# Substitutions in a minibinder against Hcp

A phenylalanine near the end of a strand marked the site on Hcp, the type VI secretion system needle protein from Bacteroidota. Its backbone paired with the first strand of an 83-residue minibinder, while its ring met the binder's first helix. All structures and binding changes here came from computational prediction, not measurement.

Target sequence: MSFIAKFSIDGVERNVLNCSYRLTQVTDDTGRPTSIPRGGSIVLTLESNGSVDLFDWMISSTQTKNGKITFFRRDSMSKLITLNFTDAHCIDYMEEFNHNSEFPMQITLQLSAKELKLNDSAYKNNWPGEN

Starting binder and initial lead: DDEADAEAEAMMKAEVKAPEETFKKYIAEAKAQSKKTGKEYSVIFIVRRKPVESEDDDDEGLYMRIDVTDYKGNVTTWEMVAN

Folding the sequences together gives this model.
């Protein structure tokens, strides 16, 4: 089953070509978890639209953004999962031109978010208890 | 105050924008070479934050790199560090 993903910040939506994310738990100076933090990292590859907005986000040491990545089932276009991120910095930026690619201009970002939330009613209804 | 902050931001942005213009220049050159030779080229622009290496270092810089790869796999690299 194939999926479609959309990345949304500042009211602008972009197609996602690849996405992975990782939750990170904060520990104290003894290595024990201090709370239940839900920050983490997102690595995603986007179709470039020629805008420098993402580059400008990367070069700012202070700018954070809130946004989301929404995954849809390709056949029905119904939502599968929404990944919300809060107070995210862009900490790694790569833009690639490839002459013979179907998507010749791509941007790959690494985001570091204070909070990541997986917010999807489909998962709440059927969460299997995999813990 | 606000004007001083805006001027400092504008100066920093001007310094770090030159690599973006260089990247666009290299894309144009790669397209021209690919059209002329029939061979494939790629251009990659990387921006990363420089790690803080000492306690006295209160300013984080940016590392910027452009790699141009020709059809033989040869890579030509342009680099810049902005503080």
């Amino acid at each position: 089953m194939s999926f479609i993903a959309k990345f949304s910040i500042d009211g602008v939506e972009r197609n996602v070509l690849n996405c992975s994310y990782r939750l990170t738990q904060v520990t104290d100076d003894t290595g024990r978890p201090t709370s239940i933090p839900r920050g983490g990292s997102i690595v995603l590859t986007l179709e470039s639209n020629g805008s420098v907005d993402l580059f400008d986000w990367m070069i700012s040491s202070t700018q954070t953004k809130n946004g989301k990545i929404t995954f849809f089932r390709r056949d029905s276009m119904s939502k599968l999962i929404t990944l919300n991120f809060t107070d995210a910095h862009c900490i790694d930026y790569m833009e690639e031109f490839n002459h013979n690619s179907e998507f010749p201009m791509q941007i790959t970002l690494q985001l570091s978010a204070k909070e990541l939330k997986l917010n999807d009613s489909a998962y709440k209804n059927n969460w299997p208890g995999e813990n | 105050d606000d004007e001083a902050d805006a001027e400092a931001e504008a100066m920093m942005k001007a310094e770090v924008k030159a690599p973006e213009e260089t990247f666009k220049k290299y894309i144009a050159e790669a397209k021209a070479q690919s059209k002329k030779t029939g061979k494939e080229y790629s251009v990659i622009f990387i921006v990363r934050r420089k790690p803080v290496e000492s306690e006295d270092d209160d300013d984080e810089g940016l590392y910027m790199r452009i790699d141009v790869t020709d059809y033989k796999g040869n890579v030509t690299t342009w680099e810049m560090v902005a503080n």

Every substitution was made in the binder.

## S to T at position 42

Strand residue S42 grazed target F97 and N98. The substitution left predicted affinity about steady. T42 rested against target E96, apparently to little benefit, and was not kept.

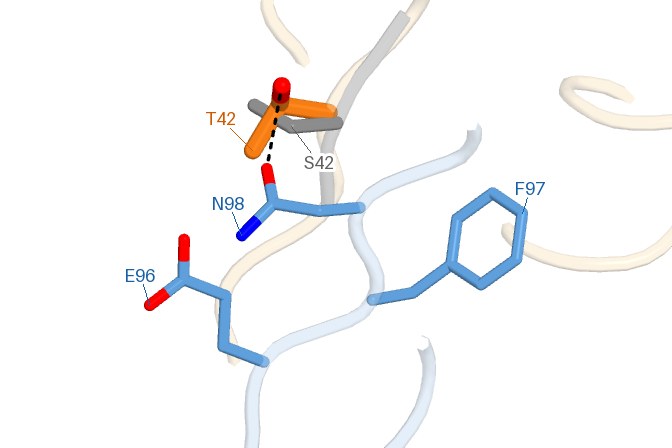
S to T at position 42, with the old side chain gray, the new one orange, and target E96, F97 and N98 blue. Dashes in these pictures mark polar contacts in a single prediction; the text follows the consensus of the predictions, so the two can differ.

## E to N at position 40, I to P at position 46

Loop residue E40 contacted target N100, and strand residue I46 brushed target Y93 and M94. Bearing both substitutions, the binder was predicted to bind far less strongly. No reliable pose emerged. Proline lacks a backbone amide hydrogen and may have disrupted the strand, though this mutant did not isolate it.

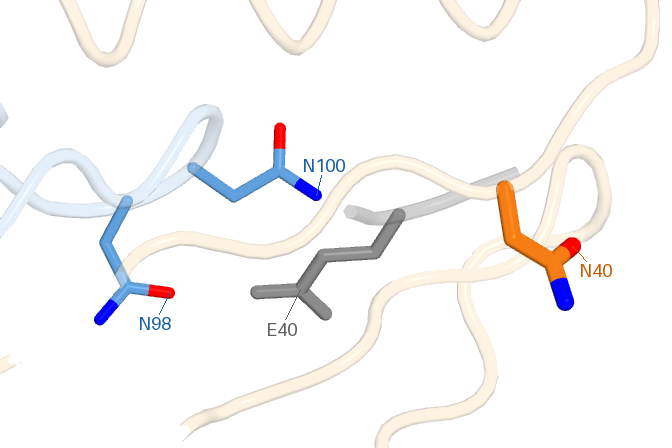
E to N at position 40, overlaid on the earlier pose near target N98 and N100.

## R to P at position 49, D to G at position 59

Strand residue R49 hydrogen-bonded to the target backbone at M58 and S60 and touched S61; binder loop residue D59 had no steady partner. Of the current lead and this mutant, the lead was by far the better predicted binder. The mutant's placement was uncertain, plausibly because proline could not replace arginine's hydrogen bonds.

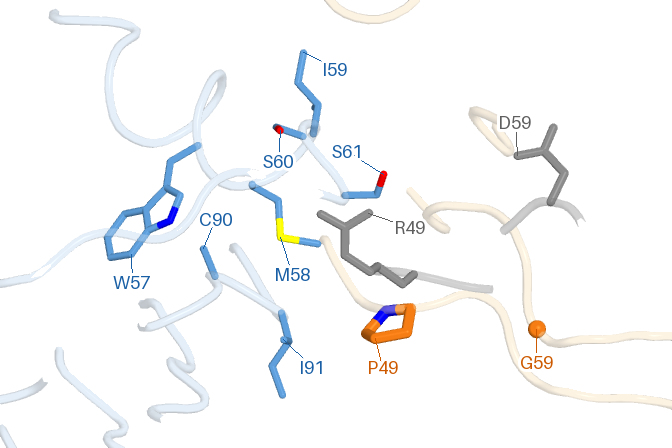
R to P at position 49 and D to G at position 59, overlaid on the earlier pose near target M58, S60 and S61.

## R to H at position 48, R to S at position 49

R48 formed a salt bridge with target D92, beside R49's bonds to the target backbone. The predicted affinity conferred by this pair trailed that of the current lead. There was no dependable pose; the shorter side chains probably reached those partners poorly.

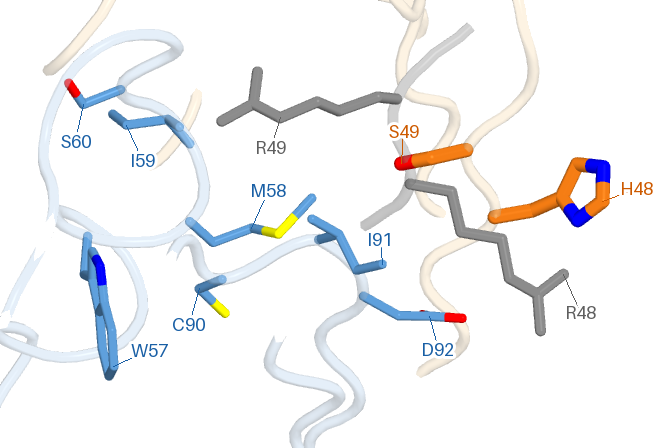
R to H at position 48 and R to S at position 49, overlaid on the earlier pose near target M58, S60 and D92.

## K to F at position 31, V to S at position 47

Helix residue K31 lay against target F97. Strand residue V47 nestled among target F55, M58 and Y93, pairing with the Y93 backbone. After both substitutions, the binder showed a large loss in predicted affinity. It could not be placed confidently. Polar serine in a hydrophobic patch was a likely cause, though F31 may have contributed.

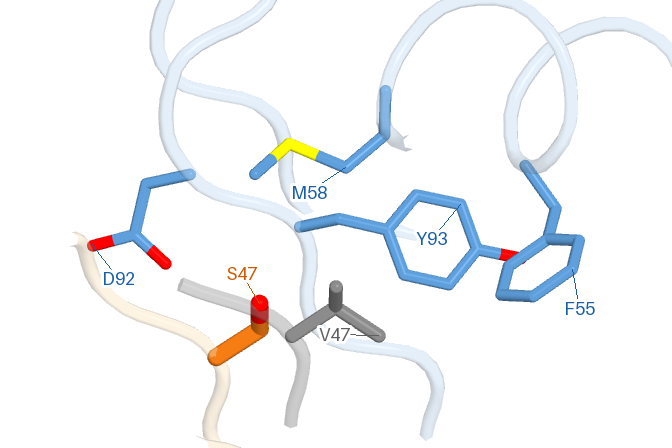
V to S at position 47, overlaid on the earlier pose near target F55, M58 and Y93.

## I to L at position 27

Helix residue I27 sat against target F97 and M105. With this substitution, predicted affinity rose, and the mutant became the current lead.

L27 kept both partners. Binder V16 gained contact with target F55, while binder K17 lost its salt bridge to target D56 and binder F45 left target Y93. Leucine's shape and greater helix preference may have seated the helix better.

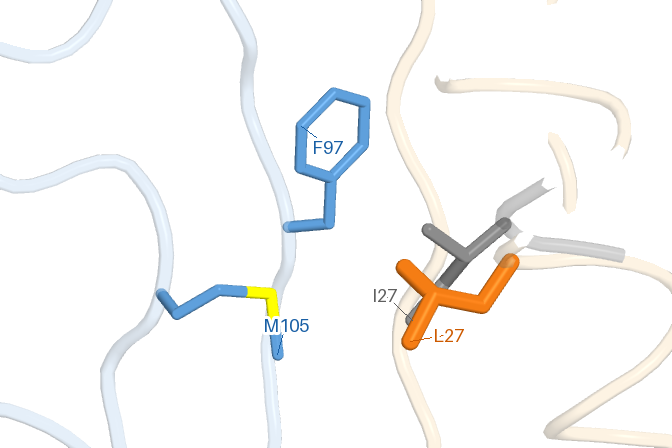
I to L at position 27, with target F97 and M105.

## M to R at position 11

Helix residue M11 had no lasting target contact. Bearing arginine, the binder was predicted to bind more strongly, and the substitution was carried forward.

R11 had no steady partner either. Binder D5 gained contact with target T62, and binder R49 lost contact with target S61, but these shifts did not clearly explain the gain.

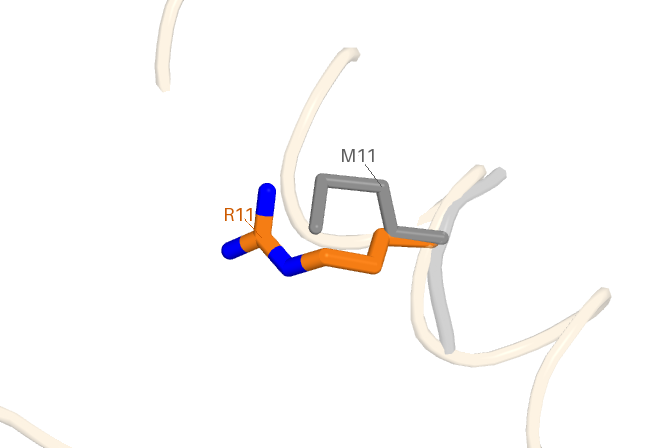
M to R at position 11, with no target residue close enough to draw.

## V to A at position 16, R to M at position 49

Helix residue V16 touched target F55 and I59, and R49 now bonded to the target backbone at M58, S60 and C90. Between the current lead and this mutant, the binding prediction heavily favored the lead. No trustworthy pose remained. Reduced hydrophobic packing, lost hydrogen bonds or both could have been responsible.

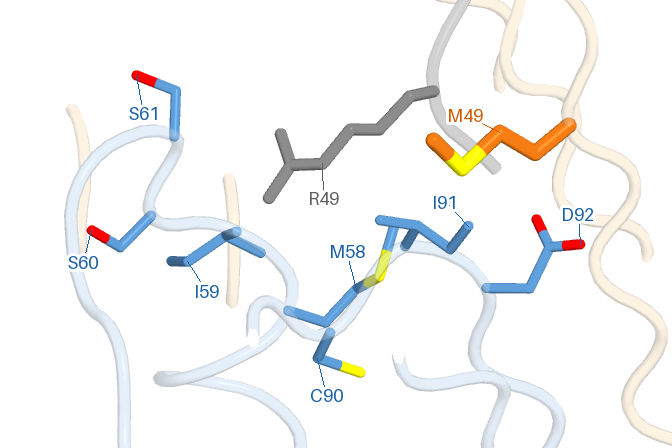
R to M at position 49, overlaid on the earlier pose near target M58, S60 and C90.

## E to N at position 9, F to H at position 45

Helix residue E9 hydrogen-bonded to target S60. Strand residue F45 leaned on target F55 and paired with the target backbone at E95. The mutant's computed affinity fell far short of the current lead's. Its pose was unresolved. Histidine's polar ring may have suited F55 poorly, but the two effects were not separated.

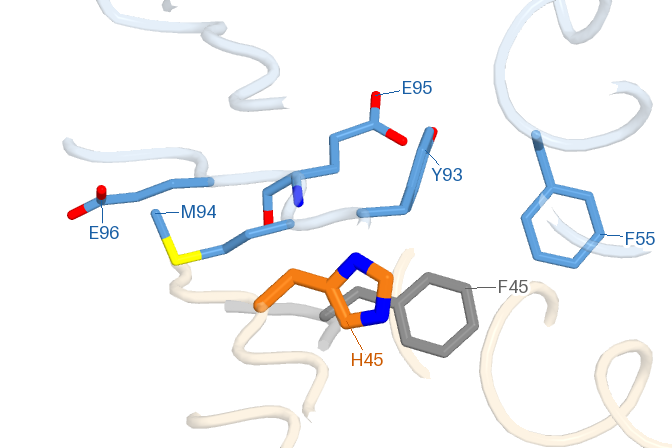
F to H at position 45, overlaid on the earlier pose near target F55, Y93 and E95.

## E to A at position 20

Helix residue E20 rested on target F55. After the substitution, predicted affinity was roughly level with the current lead's. A20 only skimmed F55, suggesting that this contact mattered little. E20 stayed.

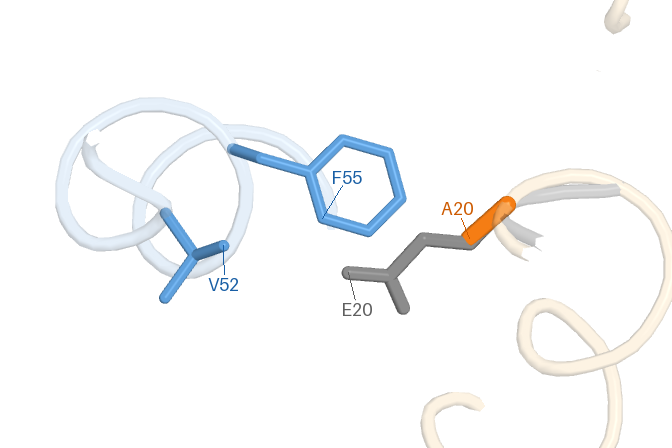
E to A at position 20, with target V52 and F55.

## L to F at position 27

L27 contacted target F97 and M105. With phenylalanine in its place, predicted affinity fell sharply.

F27 reached the same partners, and binder E40 gained a backbone hydrogen bond with target H99. However, binder K31, S42 and R49 lost contacts with target M105, N98 and C90, respectively. The ring was probably too bulky, shifting the wider interface.

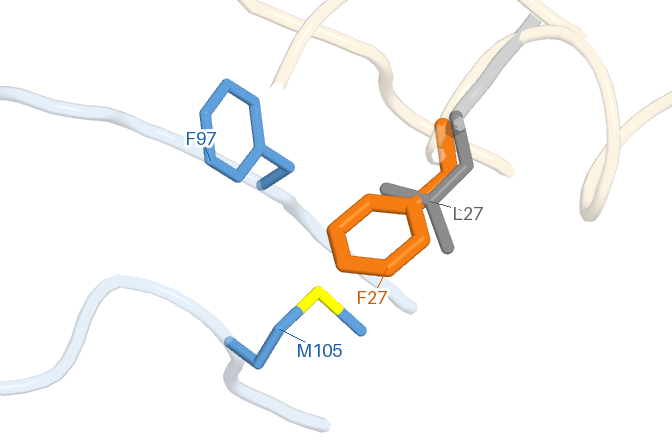
L to F at position 27, with target F97 and M105.

## E to D at position 9, R to Q at position 48

E9 hydrogen-bonded to target S60, and R48 made its salt bridge with target D92. The predicted affinity conferred by the pair exceeded that of the current lead, and both were kept.

D9 retained the hydrogen bond and also packed against S60. Q48 only brushed target M58 and D92, and binder E60 lost contact with target S61. The shorter acid may have fitted the target loop better, but neither substitution could be credited alone.

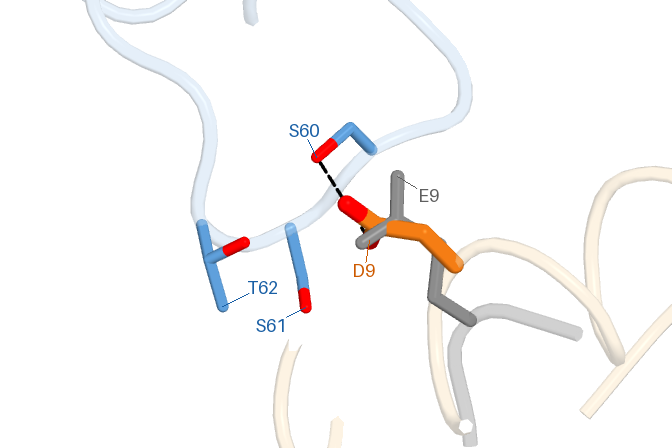
E to D at position 9, with target S60, S61 and T62.

## G to S at position 38, R to M at position 49

Loop residue G38 grazed target H99, while R49 held the target backbone at M58, S60 and C90. After these substitutions, the binder showed a steep drop in predicted affinity.

It adopted a different pose, with S38 near target D29 and M49 pairing with the target backbone at C19 and touching Y21 and F71. Methionine's side chain cannot donate hydrogen bonds, which may have released the original anchor.

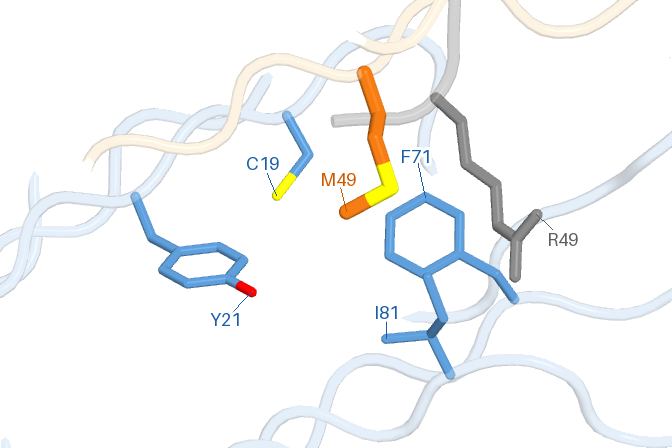
R to M at position 49, with the old binder overlaid on the new pose near target C19, Y21 and F71.

## D to A at position 9, F to L at position 45

D9 bonded to target S60, and F45 met target F55 and the E95 backbone. Bearing both substitutions, the binder was predicted to bind much more weakly.

L45 preserved those contacts and added target Y93, but A9 had no steady partner. Binder D5 left target T62, and binder M12 and K13 left target I59. Despite new contacts with target H99 and S61, this suggested a loosened helix, although the smaller L45 could have shared the blame.

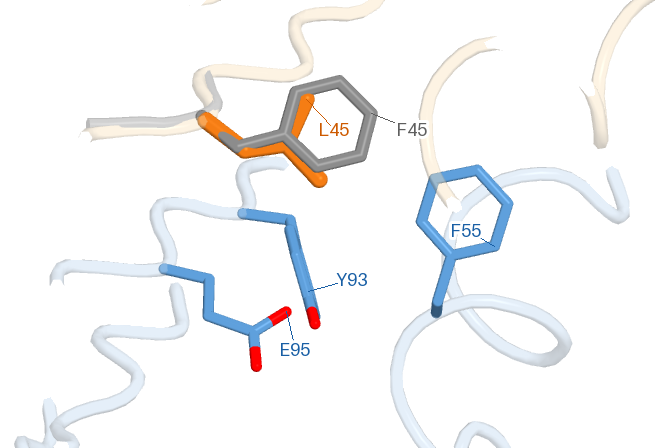
F to L at position 45, with target F55, Y93 and E95.

## I to P at position 46

I46 lay against target M94. The predicted affinity conferred by proline trailed far behind the current lead's. No credible pose was found. Here proline alone sufficed, probably by distorting the strand between F45 and V47, both of which paired with the target.

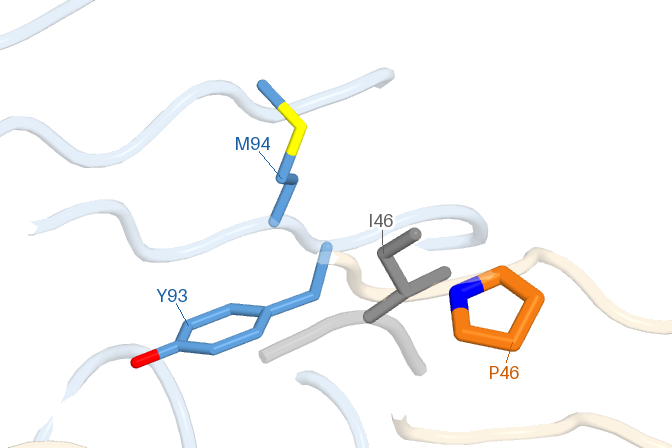
I to P at position 46, overlaid on the earlier pose near target Y93 and M94.

## K to N at position 13, I to N at position 44

Helix residue K13 formed a salt bridge with target D56 and touched target I59; strand residue I44 covered target M94 and E96. With the two asparagines, predicted affinity plunged. The pose was uncertain, and lost charge pairing, lost packing or both may have been the cause.

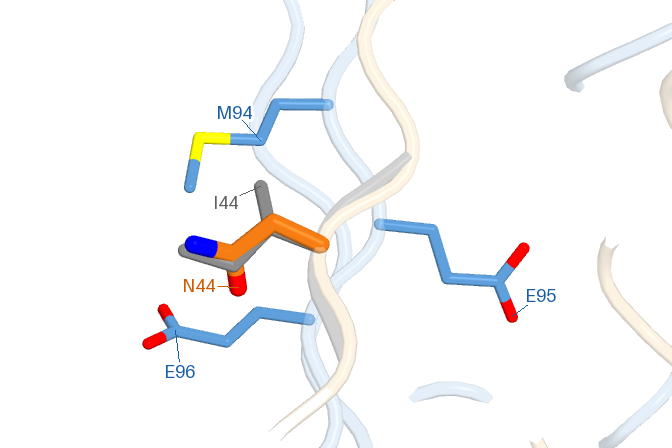
I to N at position 44, with target M94, E95 and E96.

## E to N at position 40, Q to R at position 48

E40 touched and hydrogen-bonded to target N100, while Q48 scarcely reached target M58 and D92. Bearing both substitutions, the binder was predicted to bind more strongly and became the current lead.

N40 bonded to the target backbone at H99 and N100, and R48 restored the D92 salt bridge. Either could have helped secure its end of the strand. The earlier loss involving N40 thus probably reflected the accompanying proline.

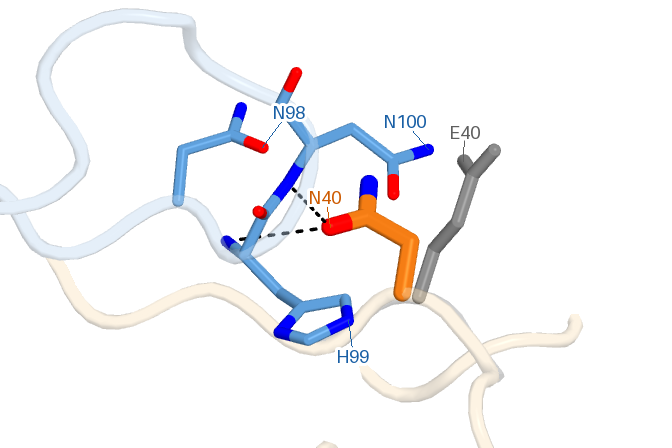
E to N at position 40, with target N98, H99 and N100.

## E to R at position 20

E20 still rested on target F55. Of the current lead and this mutant, neither was clearly the better predicted binder, so E20 remained. R20 kept that contact, binder N40 gained a hydrogen bond to target N98, and binder V47 left target F55. Charge seemed unimportant here.

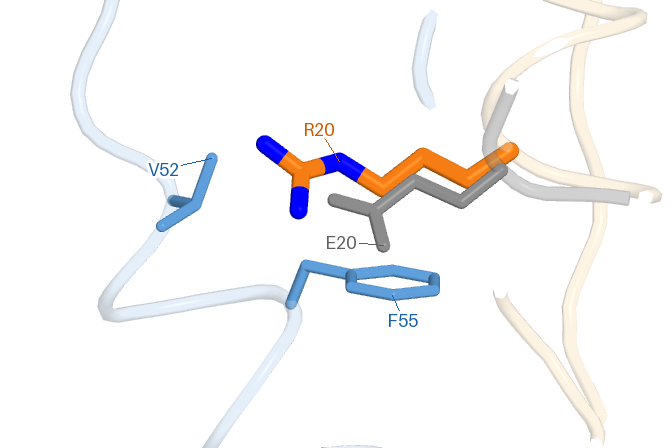
E to R at position 20, with target V52 and F55.

## The final design and the target's preferences

The best design carried E to D at position 9, M to R at position 11, I to L at position 27 and E to N at position 40. It was predicted to bind far better than the start, with a confidently modelled interface.

Final sequence: DDEADAEADARMKAEVKAPEETFKKYLAEAKAQSKKTGKNYSVIFIVRRKPVESEDDDDEGLYMRIDVTDYKGNVTTWEMVAN

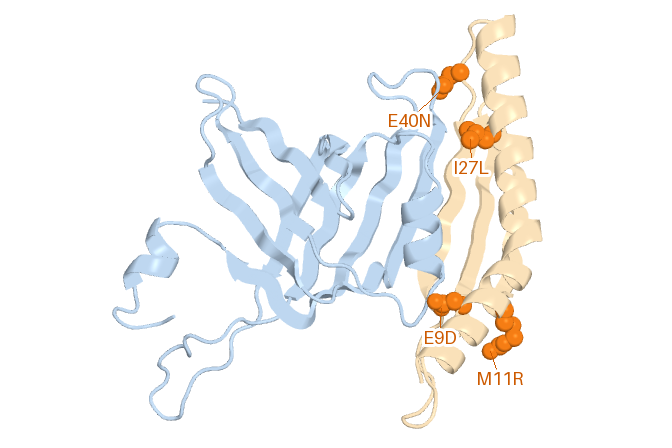
The final complex, with the target pale blue, the binder pale orange and side chains that differ from the start as orange spheres.

The predictions favored an unbroken binder strand, with V43, F45 and V47 pairing with the target backbone at F97, E95 and Y93. Hydrophobic side chains accompanied this pairing: I44 and I46 over target M94, and F45 and V47 against target F55. Proline at position 46 was strongly disfavored, as were double mutants with polar residues at 44, 45 or 47.

Near the strand's ends, the predictions favored side chains that hydrogen-bond to the target backbone, namely N40 and R49. Every mutant lacking R49 fared worse, though each carried a second substitution. The salt bridge from R48 to target D92 appeared in the best design but seemed dispensable.

On the helix, the predictions favored leucine at position 27 against target F97 and M105, over isoleucine and especially phenylalanine. The best design also placed a short acid at position 9 beside target S60, and M12, K13 and V16 around target I59. Arginine at position 11 helped for unclear reasons, while position 20 tolerated either charge or alanine.